Biochemist: The target is an OST-HTH/LOTUS domain-containing protein from Pseudomonadota.

Target sequence: MAIANLPDLREILTLAIEEKARDHGWAALGGVGAYISKNHASFDARNYGFTKLGPLVRAQNTIVIKEIPDGEITHIHVRLSNA

Starting minibinder: SNLSKKEIERLRELAMEIAFFLVQNYEDDELRRYAVIRAKQILRRMPKKYREEFGKFFLEEFAKVYIKKYGGPSEEFERIQKAIEEAVEEVLSE

A model of the two together, with the target as the first chain:
């Protein structure tokens, strides 16, 4: 569906990942989310059919996910697939 | 000791990133549990001179992120905040 009112999700995610990426193009998901919150105050994953940012990002075929276990917490990092 | 402006900015940024991750990935009882676990984990891993300021910033940033997502404070929010406060106090007393 090409809804004229919704911001381009791919552009938002690409910019956020690029801005928060560290070594080898990987960005912590929390940093990506914080960047989006600061720069796109009305952003809400629910507008794109997801309740949470994690599942939304996992659904993007241009984004690679890496999960890093750390005790009881699992950190999620993301990278652009062509980076 | 006195923290530089740069150190304060970095601590607050880290607090916000952790708070955002938690609120976006967990809800209700799970959020309360993992927020406590993560707060203790990060506080214990950082130098003691940063712990008091980080604990303060994490509570502030968690509240901002939670309220932004859910539209306002709630009884569950109050329980989670209290649990985080207790976790922070526990580590600071070590």

Structural biologist: Every structure and outcome here is a computer prediction, with nothing measured in a lab.

Biochemist: What does R45N do in the binder's second helix?

Structural biologist: That design is expected to be a weaker binder. R45 forms a salt bridge with the target's D70, and with asparagine the binder has no reliable placement. A short, neutral side chain probably cannot replace that charge pairing.

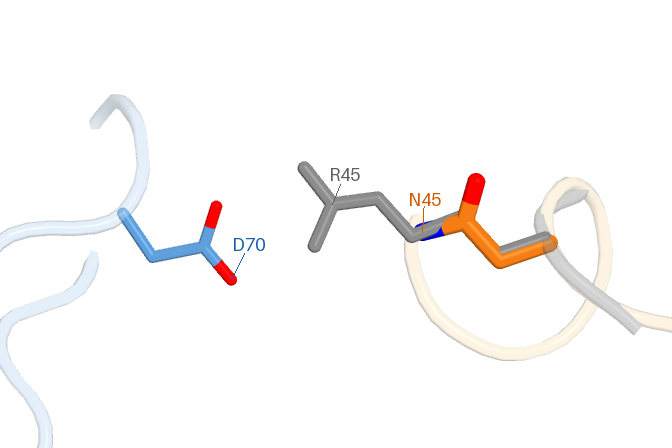
R45N overlaid on the earlier pose near target D70, with the old side chain gray, the new one orange and target residues blue. Here and below, any dashes link polar atoms that lie close in one sampled model; the text follows the consensus of the predictions, so the two can differ.

Biochemist: And R45L at the same position?

Structural biologist: A weaker binder is expected here too. Leucine offers the target's D70 neither charge nor hydrogen bonding, which may be why no convincing complex emerges.

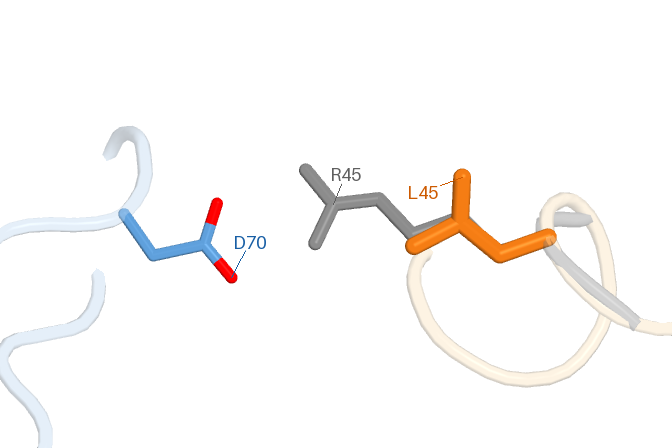
R45L overlaid on the earlier pose, beside target D70.

Biochemist: What about F20L, in the first helix?

Structural biologist: It is expected to be a weaker binder. The phenylalanine ring lies against G33, A34 and S37 on a target helix, where small side chains leave room for it. Leucine is also hydrophobic, but its docking is uncertain, so the contacts cannot say what it lacks.

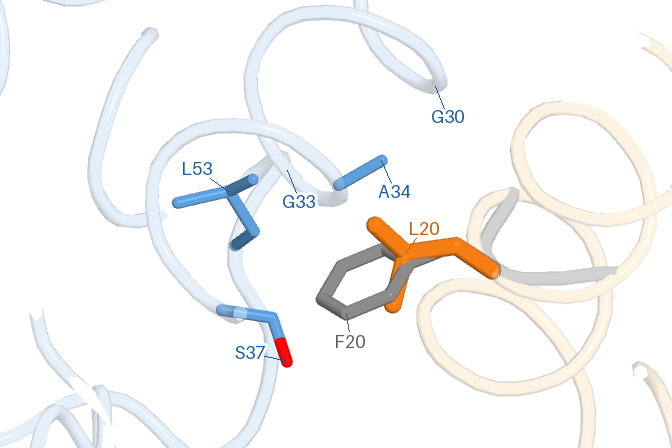
F20L on the earlier pose, with target G30, G33, A34, S37 and L53.

Biochemist: How does E13N fare on that helix?

Structural biologist: The prediction is a weaker binder. E13 pairs with the target's positively charged K20, and the asparagine design finds no dependable pose. Losing negative charge near that lysine is a plausible cause.

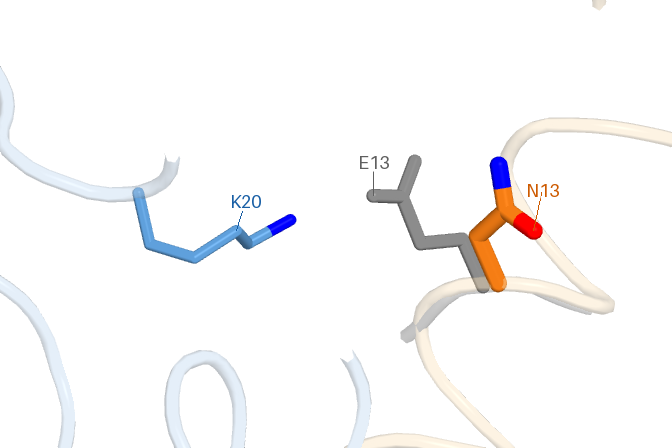
E13N beside target K20.

Biochemist: What happens with F20V?

Structural biologist: It is expected to bind about as well as the incumbent, which remains the starting design. Valine keeps the packing against target G33 and A34 but loses S37. The ring thus seems dispensable, though why valine is tolerated and leucine is not remains unexplained.

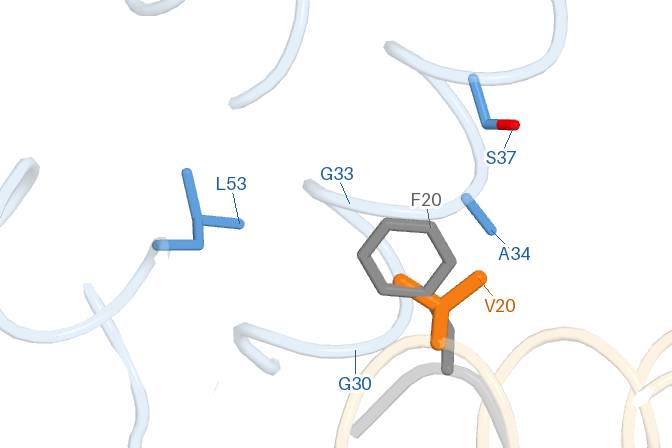
F20V with target G30, G33, A34, S37 and L53.

Biochemist: And E17S, also in the first helix?

Structural biologist: This design is expected to be a weaker binder. E17 makes a salt bridge with target K20 and rests against G30 and G31. With serine the binder cannot be placed with confidence, perhaps because so short a side chain cannot span that patch.

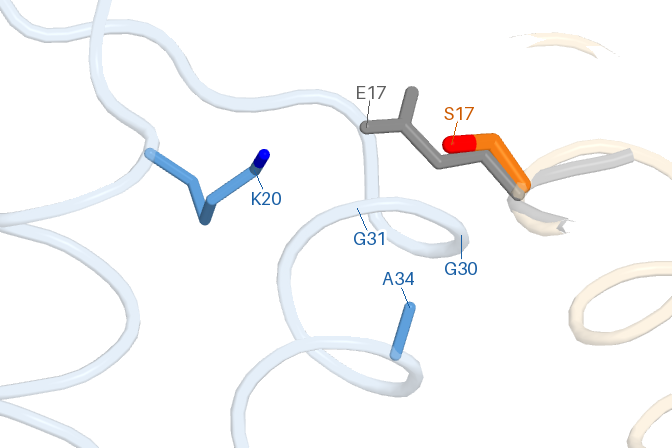
E17S on the earlier pose, with target K20, G30, G31 and A34.

Biochemist: What does R38Y do in the second helix?

Structural biologist: It is expected to be a much stronger binder, and becomes the incumbent. Tyrosine keeps arginine's packing against target I73 and adds a hydrogen bond to the backbone of T74. A rigid ring with a polar tip appears to suit this strand.

Other contacts shift and may contribute. Binder F21 gains packing against target L29, while binder Q24 meets target G33 and bonds backbone to backbone with L53. Binder R33 loses its salt bridge to target E72, and binder Y34 leaves target E72 and I73.

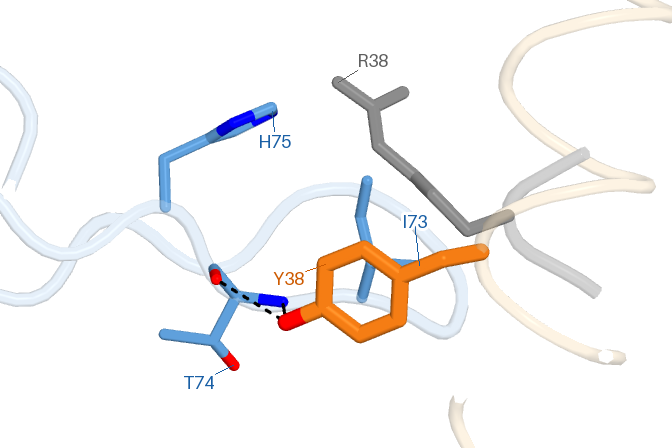
R38Y with target I73, T74 and H75.

Biochemist: How about E30S, earlier in that helix?

Structural biologist: A weaker binder than the new incumbent is expected. E30 only grazes target K52, and serine makes no lasting contact. Binder R10 also comes near target R22, a like charge. Lost long-range attraction or added repulsion could be responsible, but the evidence is thin.

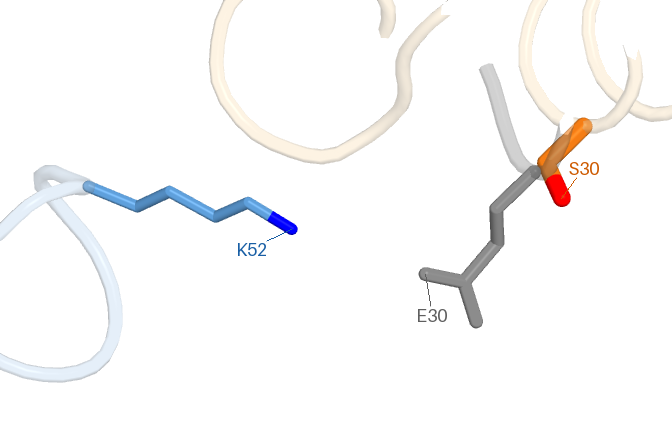
E30S near target K52.

Biochemist: What comes of F21E in the first helix?

Structural biologist: That design is expected to be a much weaker binder. F21 nestles against the target's hydrophobic L29 and I76, whereas glutamate only brushes G30 and T74 through I76. Nearby, binder Q24 and N25 lose hydrogen bonds to the target backbone, although binder F20 and E27 gain packing. In this pose, the swap seems to trade hydrophobic contact for a charge with no partner.

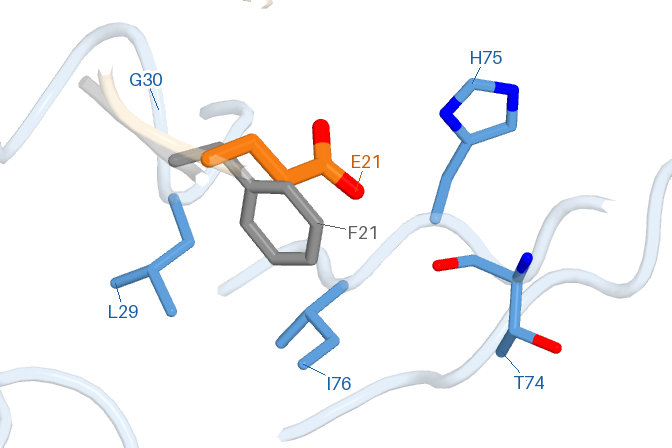
F21E with target L29, G30, T74, H75 and I76.

Biochemist: And F20N, next door?

Structural biologist: The expectation is a much weaker binder, with no trustworthy pose. A polar amide probably suits the surface of target G33 and A34 poorly. Hydrophobic character seems to matter here, although leucine shows it is not sufficient.

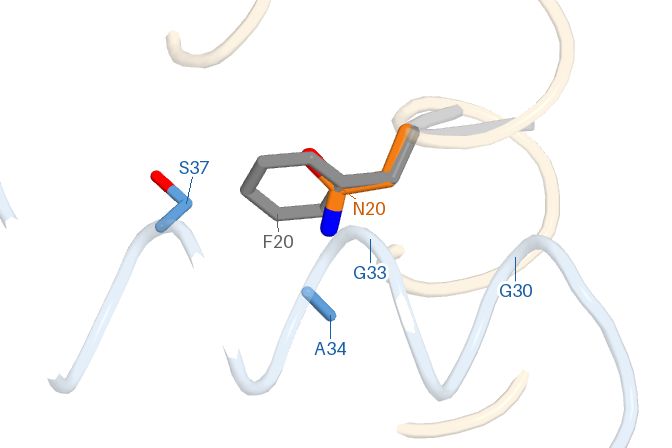
F20N on the earlier pose, with target G30, G33, A34 and S37.

Biochemist: What about K69Q, in the third helix?

Structural biologist: It is expected to be a stronger binder, so the incumbent now carries R38Y and K69Q. Lysine hardly reaches target R46 and T51. Glutamine hydrogen-bonds to the backbone of T51 and lies against target K52, while its own backbone bonds to R46. Removing a positive charge may ease the approach to this basic patch.

The first helix adjusts too. The backbone of binder V23 bonds to target K52, and binder Q24 rearranges its bonding to the target backbone at L53 and takes over G54 from binder N25.

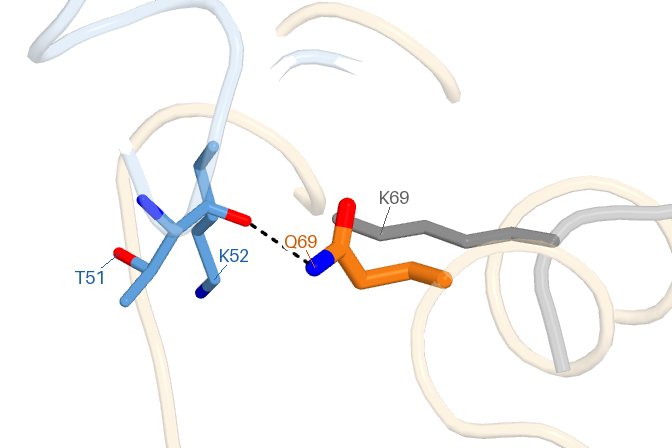
K69Q with target T51 and K52.

Biochemist: How does I37S do in the second helix?

Structural biologist: It is predicted to be a weaker binder. I37 presses against target E72, while serine only skims E72 and I73, presumably lacking the bulk to fill that space. Binder K68 also loses its hydrogen bond to the backbone of target A41.

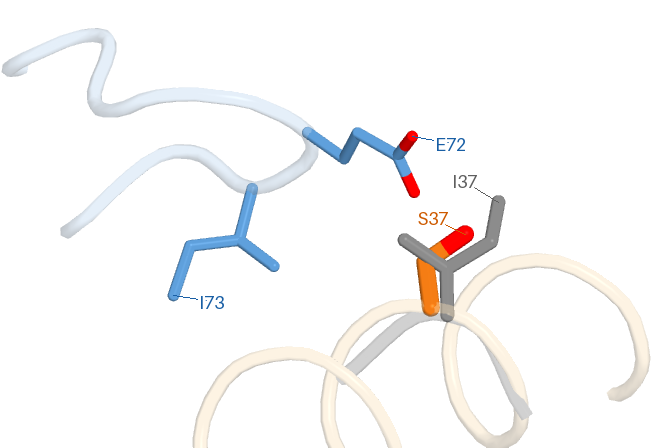
I37S with target E72 and I73.

Biochemist: And Q41E, a turn further along?

Structural biologist: A weaker binder is expected. Q41 hydrogen-bonds to the backbone of target D70 and E72 and touches I73. Glutamate packs against E72 and I73 but loses those bonds, and new contacts from binder R45 do not make up the difference. Glutamate's side chain cannot donate a hydrogen bond and brings negative charge to an acidic stretch, both likely costs.

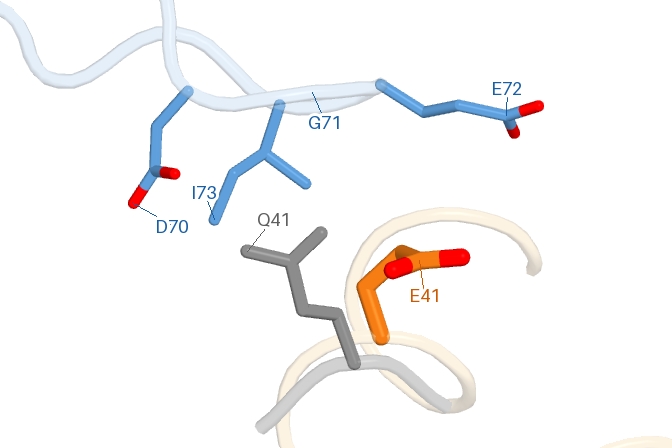
Q41E with target D70, G71, E72 and I73.

Biochemist: What does Q24W do, near the end of the first helix?

Structural biologist: This design is expected to be a weaker binder. Q24 hydrogen-bonds to the target backbone at L53 and G54. Tryptophan lies against target G33 and L53 without those bonds, and binder Q69 loses its link to target R46. Bulk seems a poor substitute for well-placed polar contacts here.

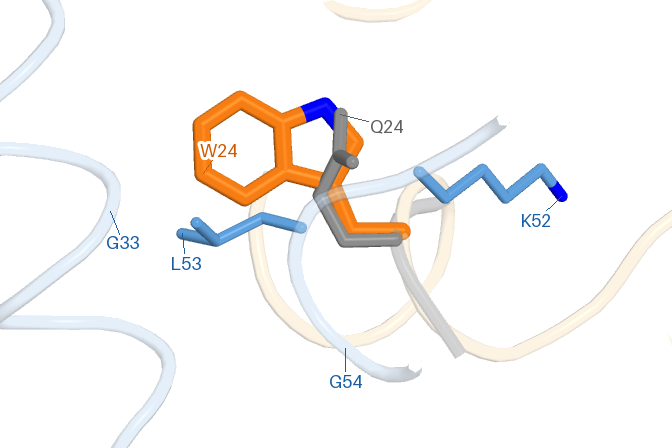
Q24W with target G33, K52, L53 and G54.

Biochemist: Back in the second helix, what about Q41R?

Structural biologist: The prediction is a weaker binder. Arginine keeps the backbone bond to target D70 and even adds a salt bridge with it, but the bond to E72 disappears, as does binder Q69's bond to target R46. Both swaps at position 41 lose the E72 backbone bond, suggesting that glutamine's geometry matters more than complementary charge.

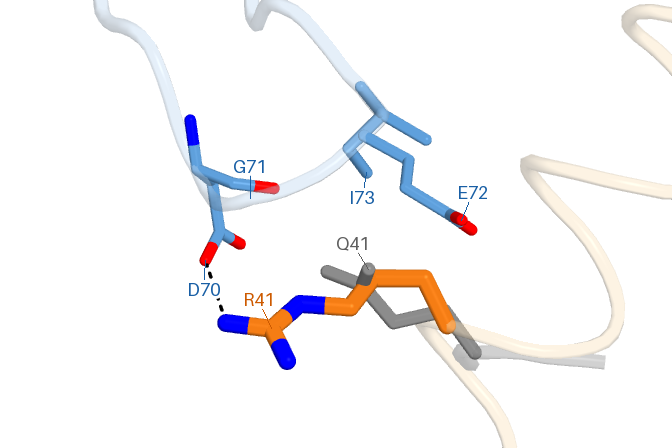
Q41R with target D70, G71, E72 and I73.

Biochemist: How does Y38S compare?

Structural biologist: It is expected to be a weaker binder. Serine loses the bond to the backbone of target T74 and scarcely meets I73, though binder I37 and Q41 pick up contacts. A hydroxyl alone is apparently not enough without the ring to pack and carry it to the strand.

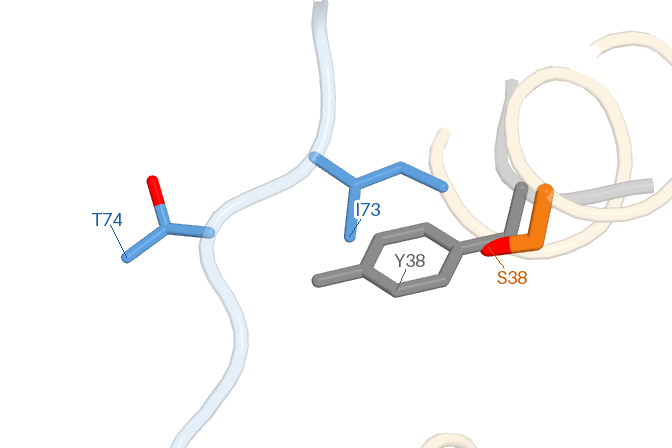
Y38S with target I73 and T74.

Biochemist: And F21V in the first helix?

Structural biologist: A much weaker binder is expected. Valine gives up the ring's packing against target L29 and I76, making only glancing contact with G30 and I76. Binder Q24 also loses its backbone bond to target G54. Valine is probably too short, and its side chain has no hydrogen bonds to offer instead.

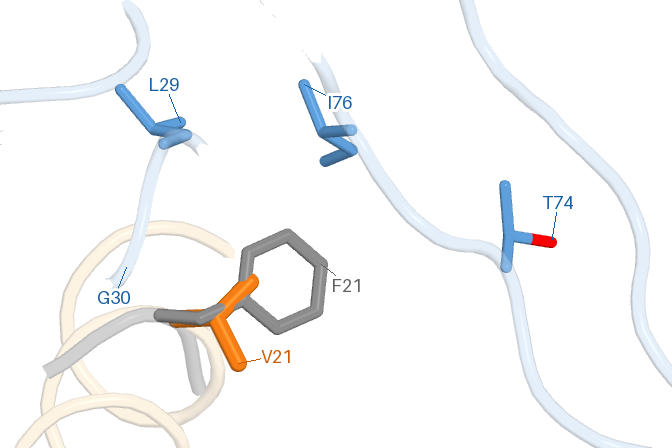
F21V with target L29, G30, T74 and I76.

Biochemist: What happens with E17Y?

Structural biologist: Predicted binding is essentially unchanged, and the incumbent stays. Tyrosine replaces the salt bridge to target K20 with a hydrogen bond and extends the packing from G30 and G31 to A34. Binder F20 gains a contact, while binder E13 loses its salt bridge and K68 and Q69 lose hydrogen bonds. Gains and losses may cancel. Set beside serine, this suggests reach matters more than charge at position 17.

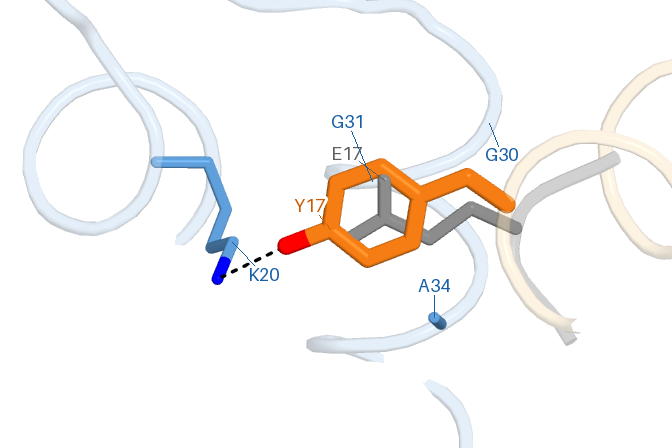
E17Y with target K20, G30, G31 and A34.

Biochemist: What does F21E do on the present incumbent?

Structural biologist: It is expected to be a stronger binder, and becomes the incumbent. Where phenylalanine packs against target L29 and I76, glutamate now hydrogen-bonds to the backbone of G30 and I76 while still touching I76. Binder N25 takes over the packing against L29, binder F20 reaches G30, and binder D28 replaces E27 in a salt bridge with target K52.

The same swap is predicted to weaken binding greatly without K69Q, the only difference between the backgrounds. K69Q plausibly shifts the pose enough for the carboxylate to find backbone partners.

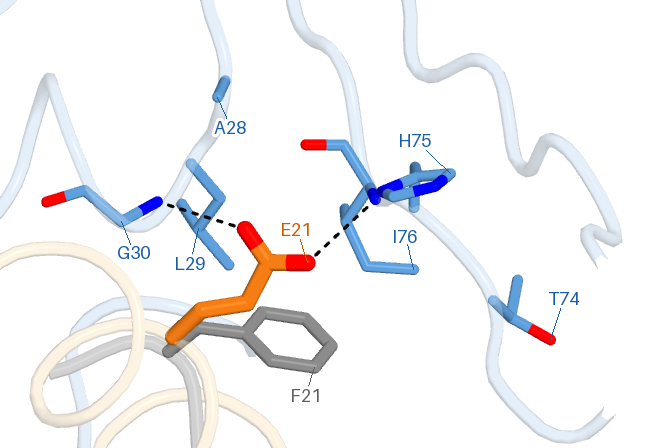
F21E with target A28, L29, G30, T74, H75 and I76.

Biochemist: Which design comes out best overall?

Structural biologist: The one combining F21E, R38Y and K69Q. It has a confidently predicted interface and is expected to be a much stronger binder than the start.

Its sequence: SNLSKKEIERLRELAMEIAFELVQNYEDDELRRYAVIYAKQILRRMPKKYREEFGKFFLEEFAKVYIKQYGGPSEEFERIQKAIEEAVEEVLSE

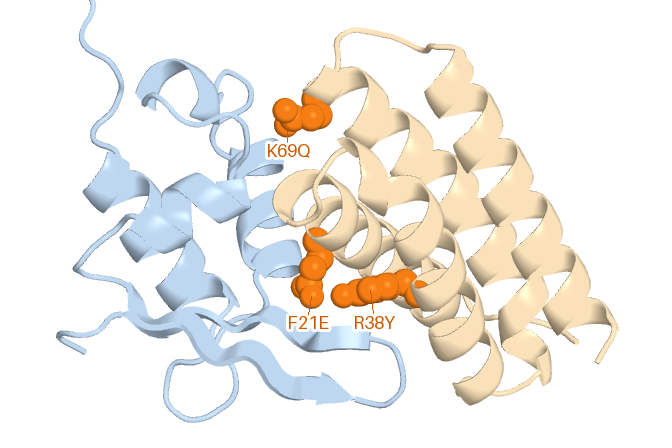
The final complex, with the target pale blue, the binder pale orange and the side chains changed by F21E, R38Y and K69Q as orange spheres.

Biochemist: So what does this target want from a binder?

Structural biologist: The predictions favor hydrogen bonds to its exposed backbone, supported by close packing. Along the target's D70 to T74 stretch, they favor a second helix with isoleucine's bulk at 37, tyrosine at 38, glutamine at 41 and arginine at 45. In the third helix, neutral glutamine at 69 suits the basic patch around target R46 and K52.

In the first helix, they favor glutamate at 13 and a long side chain, glutamate or tyrosine, at 17, both facing target K20. Position 20 takes phenylalanine or valine, and 24 prefers glutamine. Position 21 does best with glutamate when Q69 is present, and with phenylalanine otherwise.

They argue against serine at binder positions 17, 30, 37 or 38, asparagine at 13, leucine or asparagine at 20 or 45, valine at 21, tryptophan at 24 and either charge at 41. They also warn against assuming that a swap's effect holds once another part of the interface changes.